# Designing a minibinder for GTP cyclohydrolase I

A tryptophan, the bulkiest of the amino acids, sits on a β-strand of bacterial GTP cyclohydrolase I, with a tyrosine beside it and glutamates on a nearby helix. This is the site for our 63-residue minibinder.

Target sequence: MSIDENHPEFNLLRWLSSMIPSQEIVGLEKSLSSKPGRITDAYRELFKSYEIENPQKLITVTEDLKGEFYHGLVSGLEIPFLSFCEHHFLPFFGTVDLVYEPGEYIIGIGKLSRLVDYRTKRFNIQERIAEELCSDLMKFALAKGAFARVKAQHLCLCHRGPKKYSSFNTVCYWSGSLLEASKKQEIDLIFRQ

Starting binder: SNAKLMLYYLFAQSFHAAAKEERKPATLQLSEKMSLTYRPRDDGKATVTLRDPDGDTYTFIFQ

In silico complex, binder last:
Amino acid sequence: MSIDENHPEFNLLRWLSSMIPSQEIVGLEKSLSSKPGRITDAYRELFKSYEIENPQKLITVTEDLKGEFYHGLVSGLEIPFLSFCEHHFLPFFGTVDLVYEPGEYIIGIGKLSRLVDYRTKRFNIQERIAEELCSDLMKFALAKGAFARVKAQHLCLCHRGPKKYSSFNTVCYWSGSLLEASKKQEIDLIFRQ
Amino acid sequence: SNAKLMLYYLFAQSFHAAAKEERKPATLQLSEKMSLTYRPRDDGKATVTLRDPDGDTYTFIFQ
């Protein structure tokens, strides 16, 4: 079967034909032919972060904290995400909790959500998401320290183990000033609410 | 609440401290349903993953 360069998603059907009966493939091909490009368009939206070269533009500082007026930690909690596991190409999804100690600037919750979208609407692994978000806050928002907690369910784990239910995988990463014990205690108090 | 998370962090921190000198993958079975797994990384960091009795996992990344 030759590749149709105008409709590359038909190569997906060729791959699926190794696993799915030919009668089902015929039906899927008919459905796909009625709206060519539908699968590609949907996945481009899911992988939209690849259109952005650098997260710096997403974290434009709009509030200026000067001197000693602000004390404490800033948080964005329960930020939803969906990402794709680079090992099995299956989705994993859940929430991100971000906490940071600001330097001169505080960034808005909407910008935190856009940063999460940047790091997750791509192939990734859960540990890397936590580390990259903390690095972005420190590098581009000039935070003194950052913390990320990524809680997720992985489609491949929910349907491949002896337990066929939604177990959660949680990753935590502390960086910079938030490595100090007193700051970890303050973060714990935030989460006890 | 997140009291369980900080307890699990303390278990992970203790195991990290014990395992980091050799930097070899290791698993400590705390019970039939609870374990700690140390994995060193090529960048000098390491993880400790706790699996709890409910089948959930908690991975802590150490510098």

Every structure and outcome here comes from computer prediction, and none has been checked by experiment.

The binder's fourth strand pairs with the target's backbone at Phe168, Thr170 and Cys172. Its first helix reaches the target's tryptophan, Trp174, along with Lys184, Asp188 and Phe191. The binder's Arg41 and Lys45 form salt bridges in the acidic patch made by the target's Glu127 and Glu131.

Each mutant is built on the best design so far and compared with it. Residue numbers up to 63 belong to the binder, and those above 100 to the target.

## T47V

Thr47, on the binder's third strand, only grazes the target's Glu127. The binder bearing T47V is predicted to perform like the starting design, which stays in place. Valine rests against Glu127, and the binder's Arg39 gains a salt bridge to that glutamate, but neither contact brings a clear benefit.

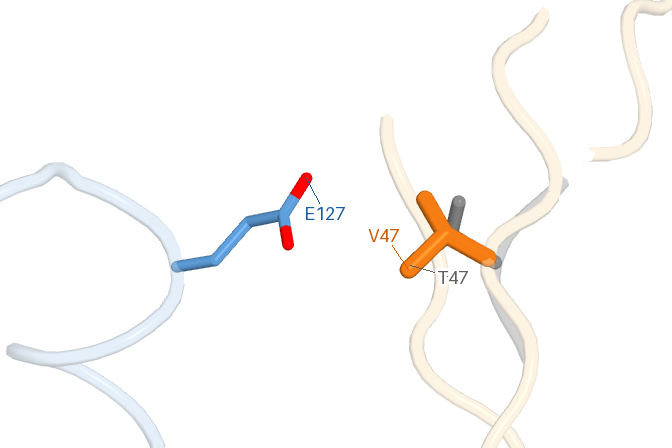
T47V beside Glu127, with the old side chain in gray, the new one in orange and the target in blue. Only one of the repeated predictions is pictured each time, with dashes for its possible hydrogen bonds; the text follows the consensus of the predictions, so the two can differ.

## L5K and D54Y

Leu5, in the first helix, lies against the target's Arg149 and Cys172, while Asp54, in a loop, brushes Lys163. The pair is a large predicted setback and is dropped. The mutant has no reliable placement on the target. A lysine near Arg149 could be repelled, though the tyrosine may share the blame.

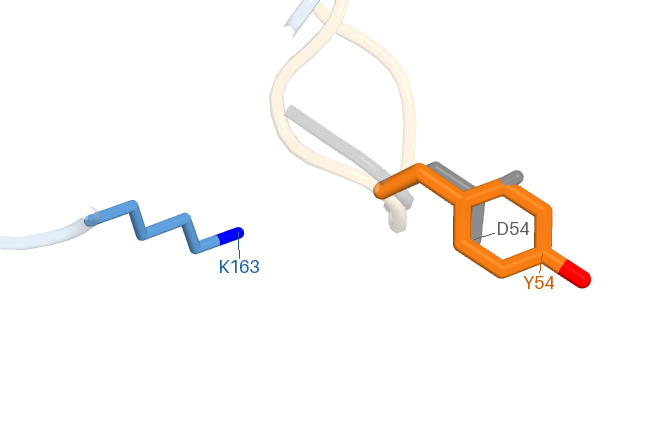
D54Y near the target's Lys163, with the mutant overlaid on the earlier design's pose.

## T59Y and F60V

On the pairing strand, Thr59 touches the target's Glu127 and Val171 and makes backbone hydrogen bonds with Thr170 and Cys172. Phe60 covers Cys172 and Trp174. With both mutated, predicted binding heads sharply downward, and we keep the original. No trustworthy complex emerges. Tyrosine may crowd a spot suited to threonine, or valine may be too short to cover the tryptophan.

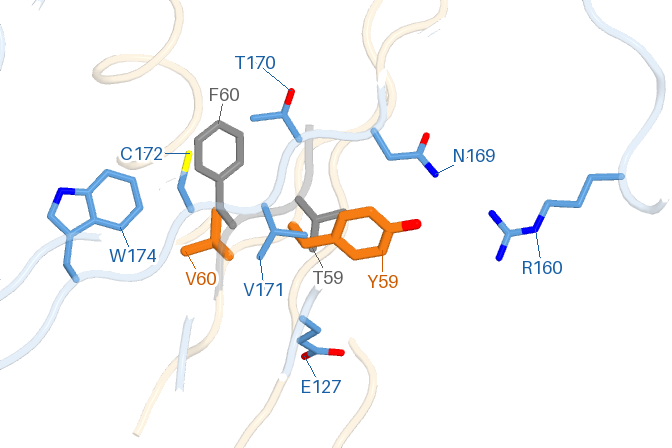
T59Y and F60V with nearby target residues, including Glu127, Val171, Cys172 and Trp174.

## L7P

Leu7 sits in the first helix and has no lasting contact with the target. The L7P mutant is expected to gain a great deal of affinity and becomes the best design so far. Proline only skims the target's Arg192, but the binder's Leu5 now reaches Trp174. Proline lacks the backbone NH that a helix uses for hydrogen bonding, so it may reshape the start of this helix and seat its neighbors differently.

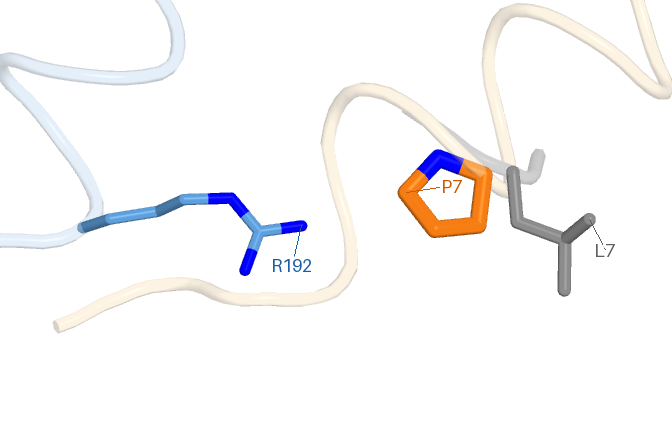
L7P beside the target's Arg192.

## R41K and T57A

Arg41, on the second strand, forms salt bridges with the target's Glu127 and Glu131. Thr57 pairs with the backbone of Phe168 and Thr170 and hydrogen-bonds to Asn169. This mutant is probably a far worse binder, by the prediction, and is set aside. Its position on the target is uncertain. Lysine lacks arginine's broad, forked head, while alanine has no hydroxyl and favors strands less than threonine does. Either loss could matter.

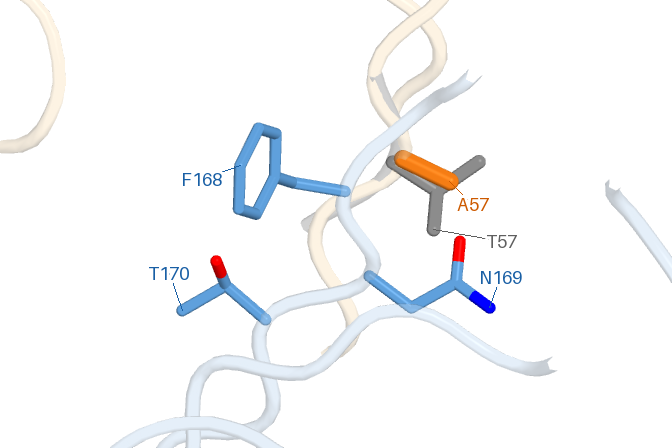
T57A near the target's Phe168, Asn169 and Thr170, with the mutant superimposed on the earlier design's pose.

## Y9D and I61M

Tyr9, in the first helix, leans on the target's Trp174 and Lys184. Ile61, on the pairing strand, nestles among Glu127, Glu131, Val171 and Tyr173. The binder bearing Y9D and I61M falls far short of the best design so far in the prediction and is discarded.

Aspartate still touches Trp174 and forms a salt bridge with Lys184, and methionine keeps isoleucine's partners. However, the binder's Arg41 loses its bridge to Glu127, and Gln63 no longer rests on Tyr173. The new charge pair may be a poor trade for an aromatic ring, although the two mutations cannot be separated here.

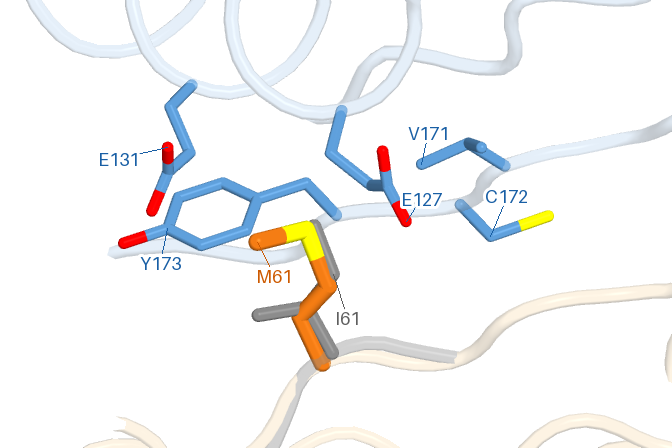
I61M among the target's Glu127, Glu131, Val171, Cys172 and Tyr173.

## S1N and M6F

Ser1, at the binder's tip, makes no consistent contact, whereas Met6 lies along the target's Lys184 and Asp188. The predicted result is a major setback, so neither mutation is kept. The binding arrangement is left unresolved. A rigid ring may fit this helical surface less easily than flexible methionine, but S1N could also contribute.

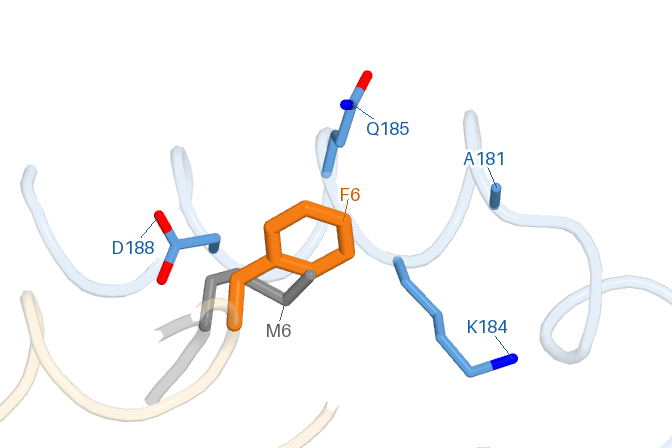
M6F facing the target's Ala181, Lys184, Gln185 and Asp188.

## Y9N

Here the binder's Tyr9, which contacts Trp174 and Lys184, changes alone. Predicted binding drops steeply, and tyrosine stays. Asparagine touches Trp174 but loses Lys184. Together with the aspartate mutant, this suggests that a small polar group cannot replace a broad ring lying against the tryptophan and the lysine's hydrocarbon stem.

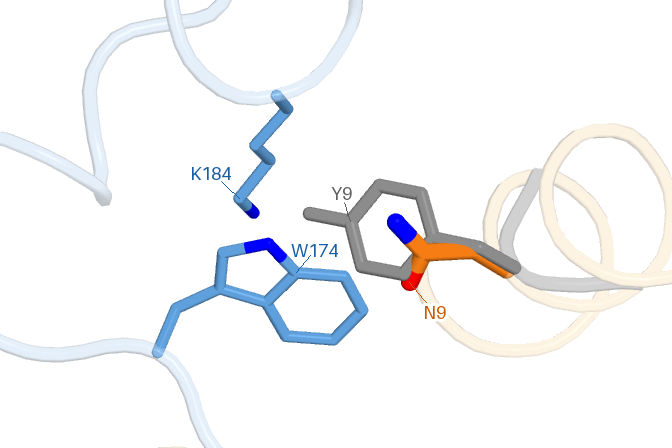
Y9N with the target's Trp174 and Lys184.

## L10Q and E32D

Neither Leu10, in the first helix, nor Glu32, in a loop, holds a contact with the target. This mutant is expected to gain affinity, and it takes over as the best design so far. The new residues also stay clear of the target, so contacts do not explain the gain. An effect on the binder's own fold is possible, from either mutation or both.

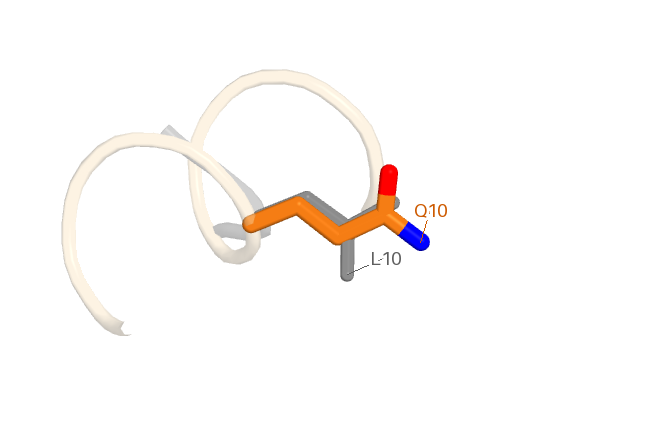
L10Q, with no target residue near enough to show.

## L5G

The binder's Leu5 now lies against the target's Trp174 and Phe191. The prediction marks L5G as probably a much weaker binder, so leucine remains. Glycine loses hold of both rings, and new contacts elsewhere, including a hydrogen bond from Tyr9 to Lys184, fail to compensate. The likely cost is lost hydrophobic burial, perhaps compounded by glycine loosening the helix.

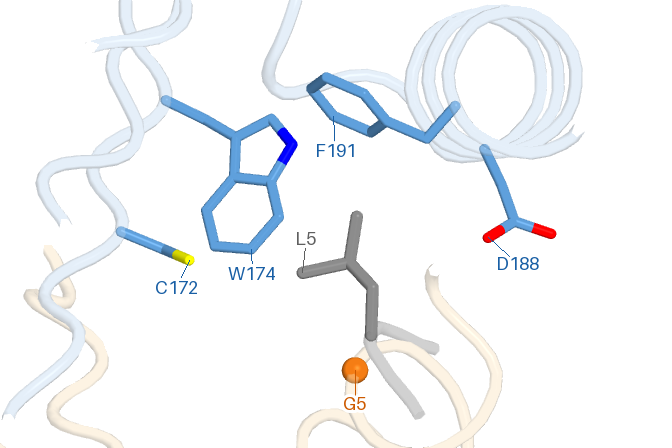
L5G near the target's Cys172, Trp174, Asp188 and Phe191.

## P7L

Pro7 has no persistent target contact in the current design, and P7L restores the original residue. The binder bearing it is predicted to underperform by a wide margin, so proline is retained. Leucine does not engage the target either, but the binder's Leu5 leaves Phe191 and returns to Arg149 and Cys172. This supports the idea that position 7 acts indirectly, through the placement of the helix.

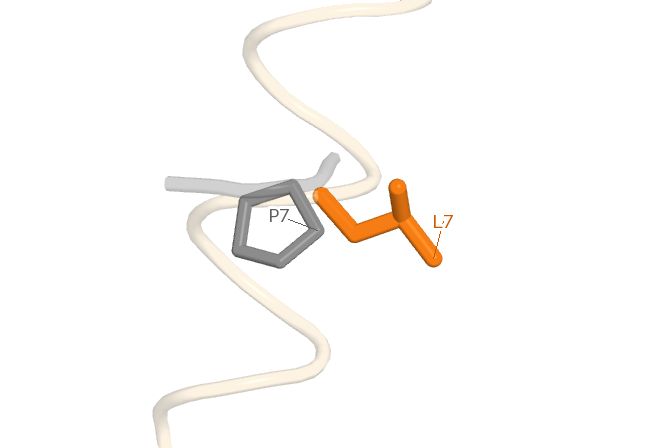
P7L, with no target residue within drawing range.

## L5D and I61F

This mutant changes Leu5, against the target's Trp174 and Phe191, and Ile61, among Glu127, Glu131, Val171 and Tyr173. The modelled outcome is a severe setback, and both mutations are dropped.

Aspartate leaves the aromatic rings for a salt bridge with Arg149, and phenylalanine loses Glu131. The binder's Arg41 also lets go of Glu127, and Gln63 of Tyr173. Lost hydrophobic contact at position 5 would fit the glycine result, but a bulky ring at 61 may be displacing its neighbors too.

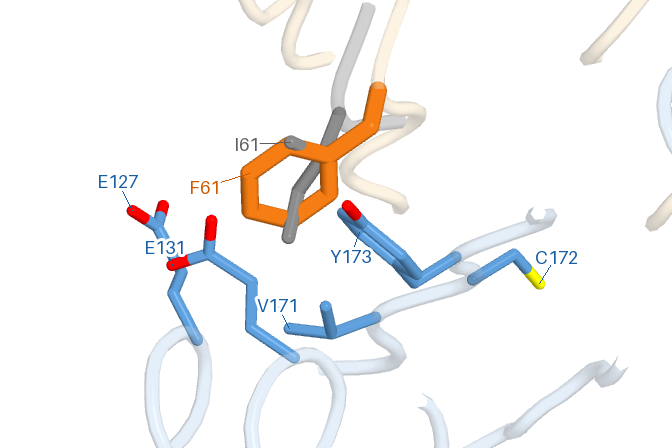
I61F with the target's Glu127, Glu131, Val171, Cys172 and Tyr173.

## A17K and Q63H

Ala17, in the first helix, does not engage the target. Gln63, the binder's terminal residue, hydrogen-bonds to Tyr173 and rests against it and Leu179. Predicted binding moves neither up nor down appreciably, so the best design so far stands. Lysine finds no partner, while histidine keeps glutamine's contacts and adds a hydrogen bond to the backbone of Trp174. Either polar side chain seems able to do this job.

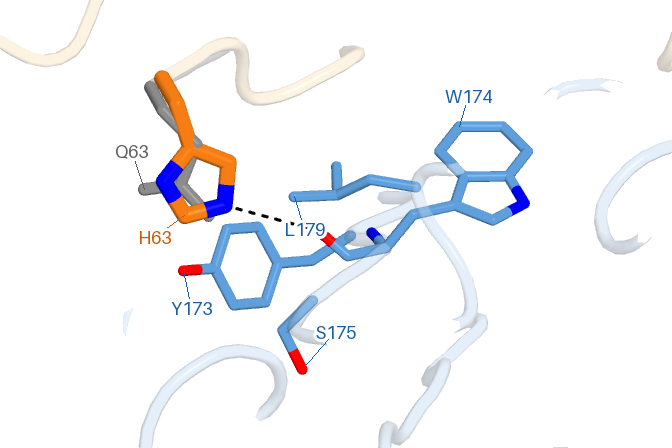
Q63H beside the target's Tyr173, Trp174, Ser175 and Leu179.

## D56W and T57N

Asp56 touches the target's Phe168 and hydrogen-bonds to its backbone. Thr57 pairs with Phe168 and Thr170 and bonds to Asn169. The mutant is expected to lose much of its affinity and is not carried forward. Tryptophan still touches Phe168 but gives up the hydrogen bond, while asparagine keeps threonine's contacts. The missing bond may be responsible, or asparagine may support the strand less well than β-branched threonine.

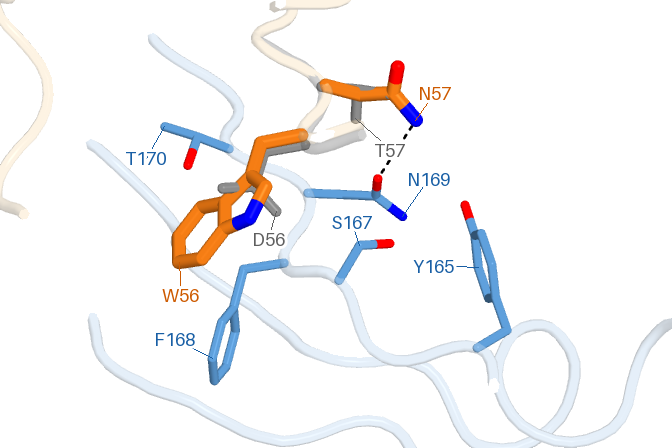
D56W and T57N with target residues including Phe168, Asn169 and Thr170.

## I61V

The binder's Ile61 reaches Glu127, Glu131, Val171 and Tyr173, and valine is one carbon smaller. I61V is predicted to be a worse binder, so isoleucine stays. Valine keeps the backbone pairing with Cys172 and the contact with Tyr173, but loses Val171 and both glutamates. Farther along the strand, Asp56 stops leaning on Phe168. Valine appears too short to fill the space.

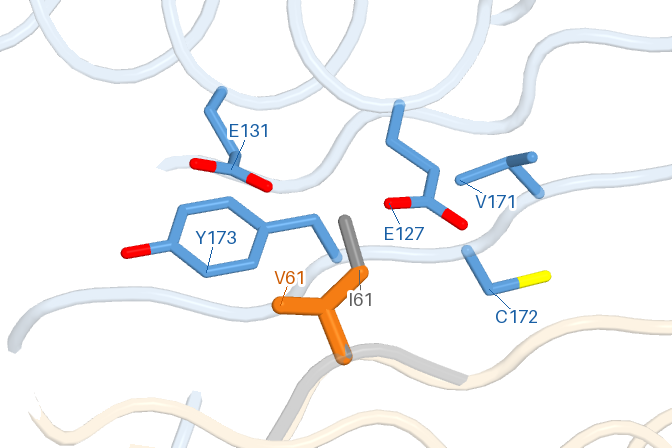
I61V among the target's Glu127, Glu131, Val171, Cys172 and Tyr173.

## Y58H and I61M

Tyr58, on the pairing strand, lies over the target's Thr170, and Ile61 occupies its niche beside Val171 and Tyr173. The binder bearing both mutations underperforms the best design so far in the prediction and is passed over. Histidine only grazes Thr170, while methionine again preserves isoleucine's contacts. The smaller ring may cover too little surface, but methionine's extra flexibility could also carry a cost.

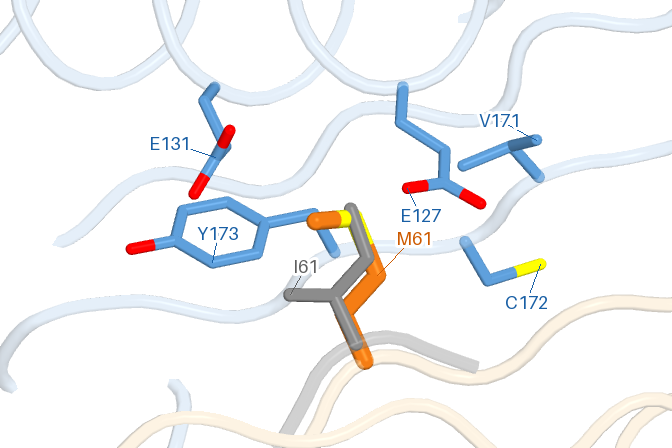
I61M with the target's Glu127, Glu131, Val171, Cys172 and Tyr173.

## F11L and A19K

Phe11 and Ala19 both belong to the first helix, and neither maintains contact with the target. The pair is a predicted improvement and is carried forward. Leucine and lysine do not engage the target either, so the contacts offer no explanation, and neither mutation can be credited alone.

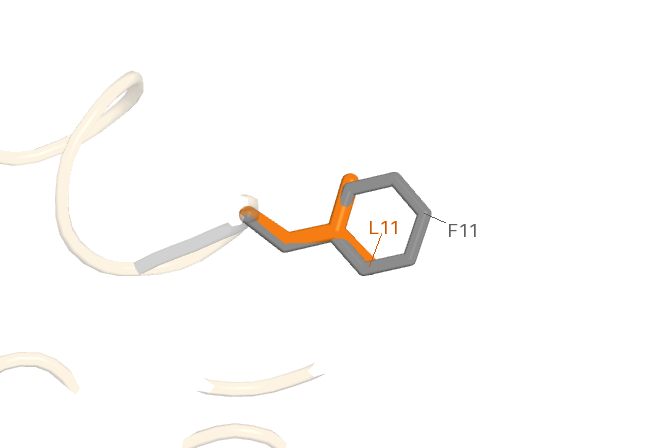
F11L, with no target residue close enough to appear.

## The resulting design

The overall best carries L7P, L10Q, F11L, A19K and E32D. It is predicted to bind far better than the starting design, with a confidently modelled interface, even though none of these residues is among its main contacts.

Final binder: SNAKLMPYYQLAQSFHAAKKEERKPATLQLSDKMSLTYRPRDDGKATVTLRDPDGDTYTFIFQ

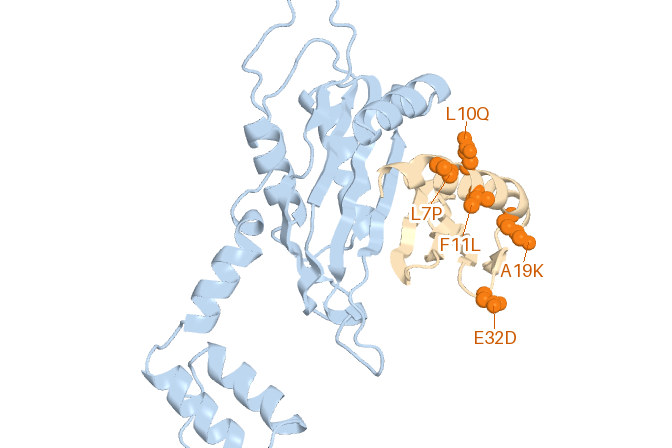
The whole final complex, with the target in pale blue, the binder in pale orange and the mutated side chains as orange spheres.

## What this target wants

The predictions favor a binder strand paired with the target's Phe168, Thr170 and Cys172. Along it, isoleucine at 61 does better than the shorter valine. Asp56, Thr57, Tyr58, Thr59 and Phe60 also look worth keeping, although each was changed only alongside another residue. Position 63 appears to accept glutamine or histidine against the target's Tyr173.

On the binder's helix, the predictions favor hydrophobic leucine at 5 for the target's Phe191, and aromatic tyrosine at 9 for Trp174 and Lys184. Proline at 7 is strongly preferred to leucine, probably for how it positions that helix. In the final model, the binder's Arg39, Arg41 and Lys45 supply positive charge opposite Glu127 and Glu131.

The predictions argue against shrinking the side chains at 5, 9 and 61. Mutants that traded nonpolar contact at 5 or 9 for a salt bridge also fared poorly, though each carried a second mutation. The favored designs keep those contacts and vary the residues around them.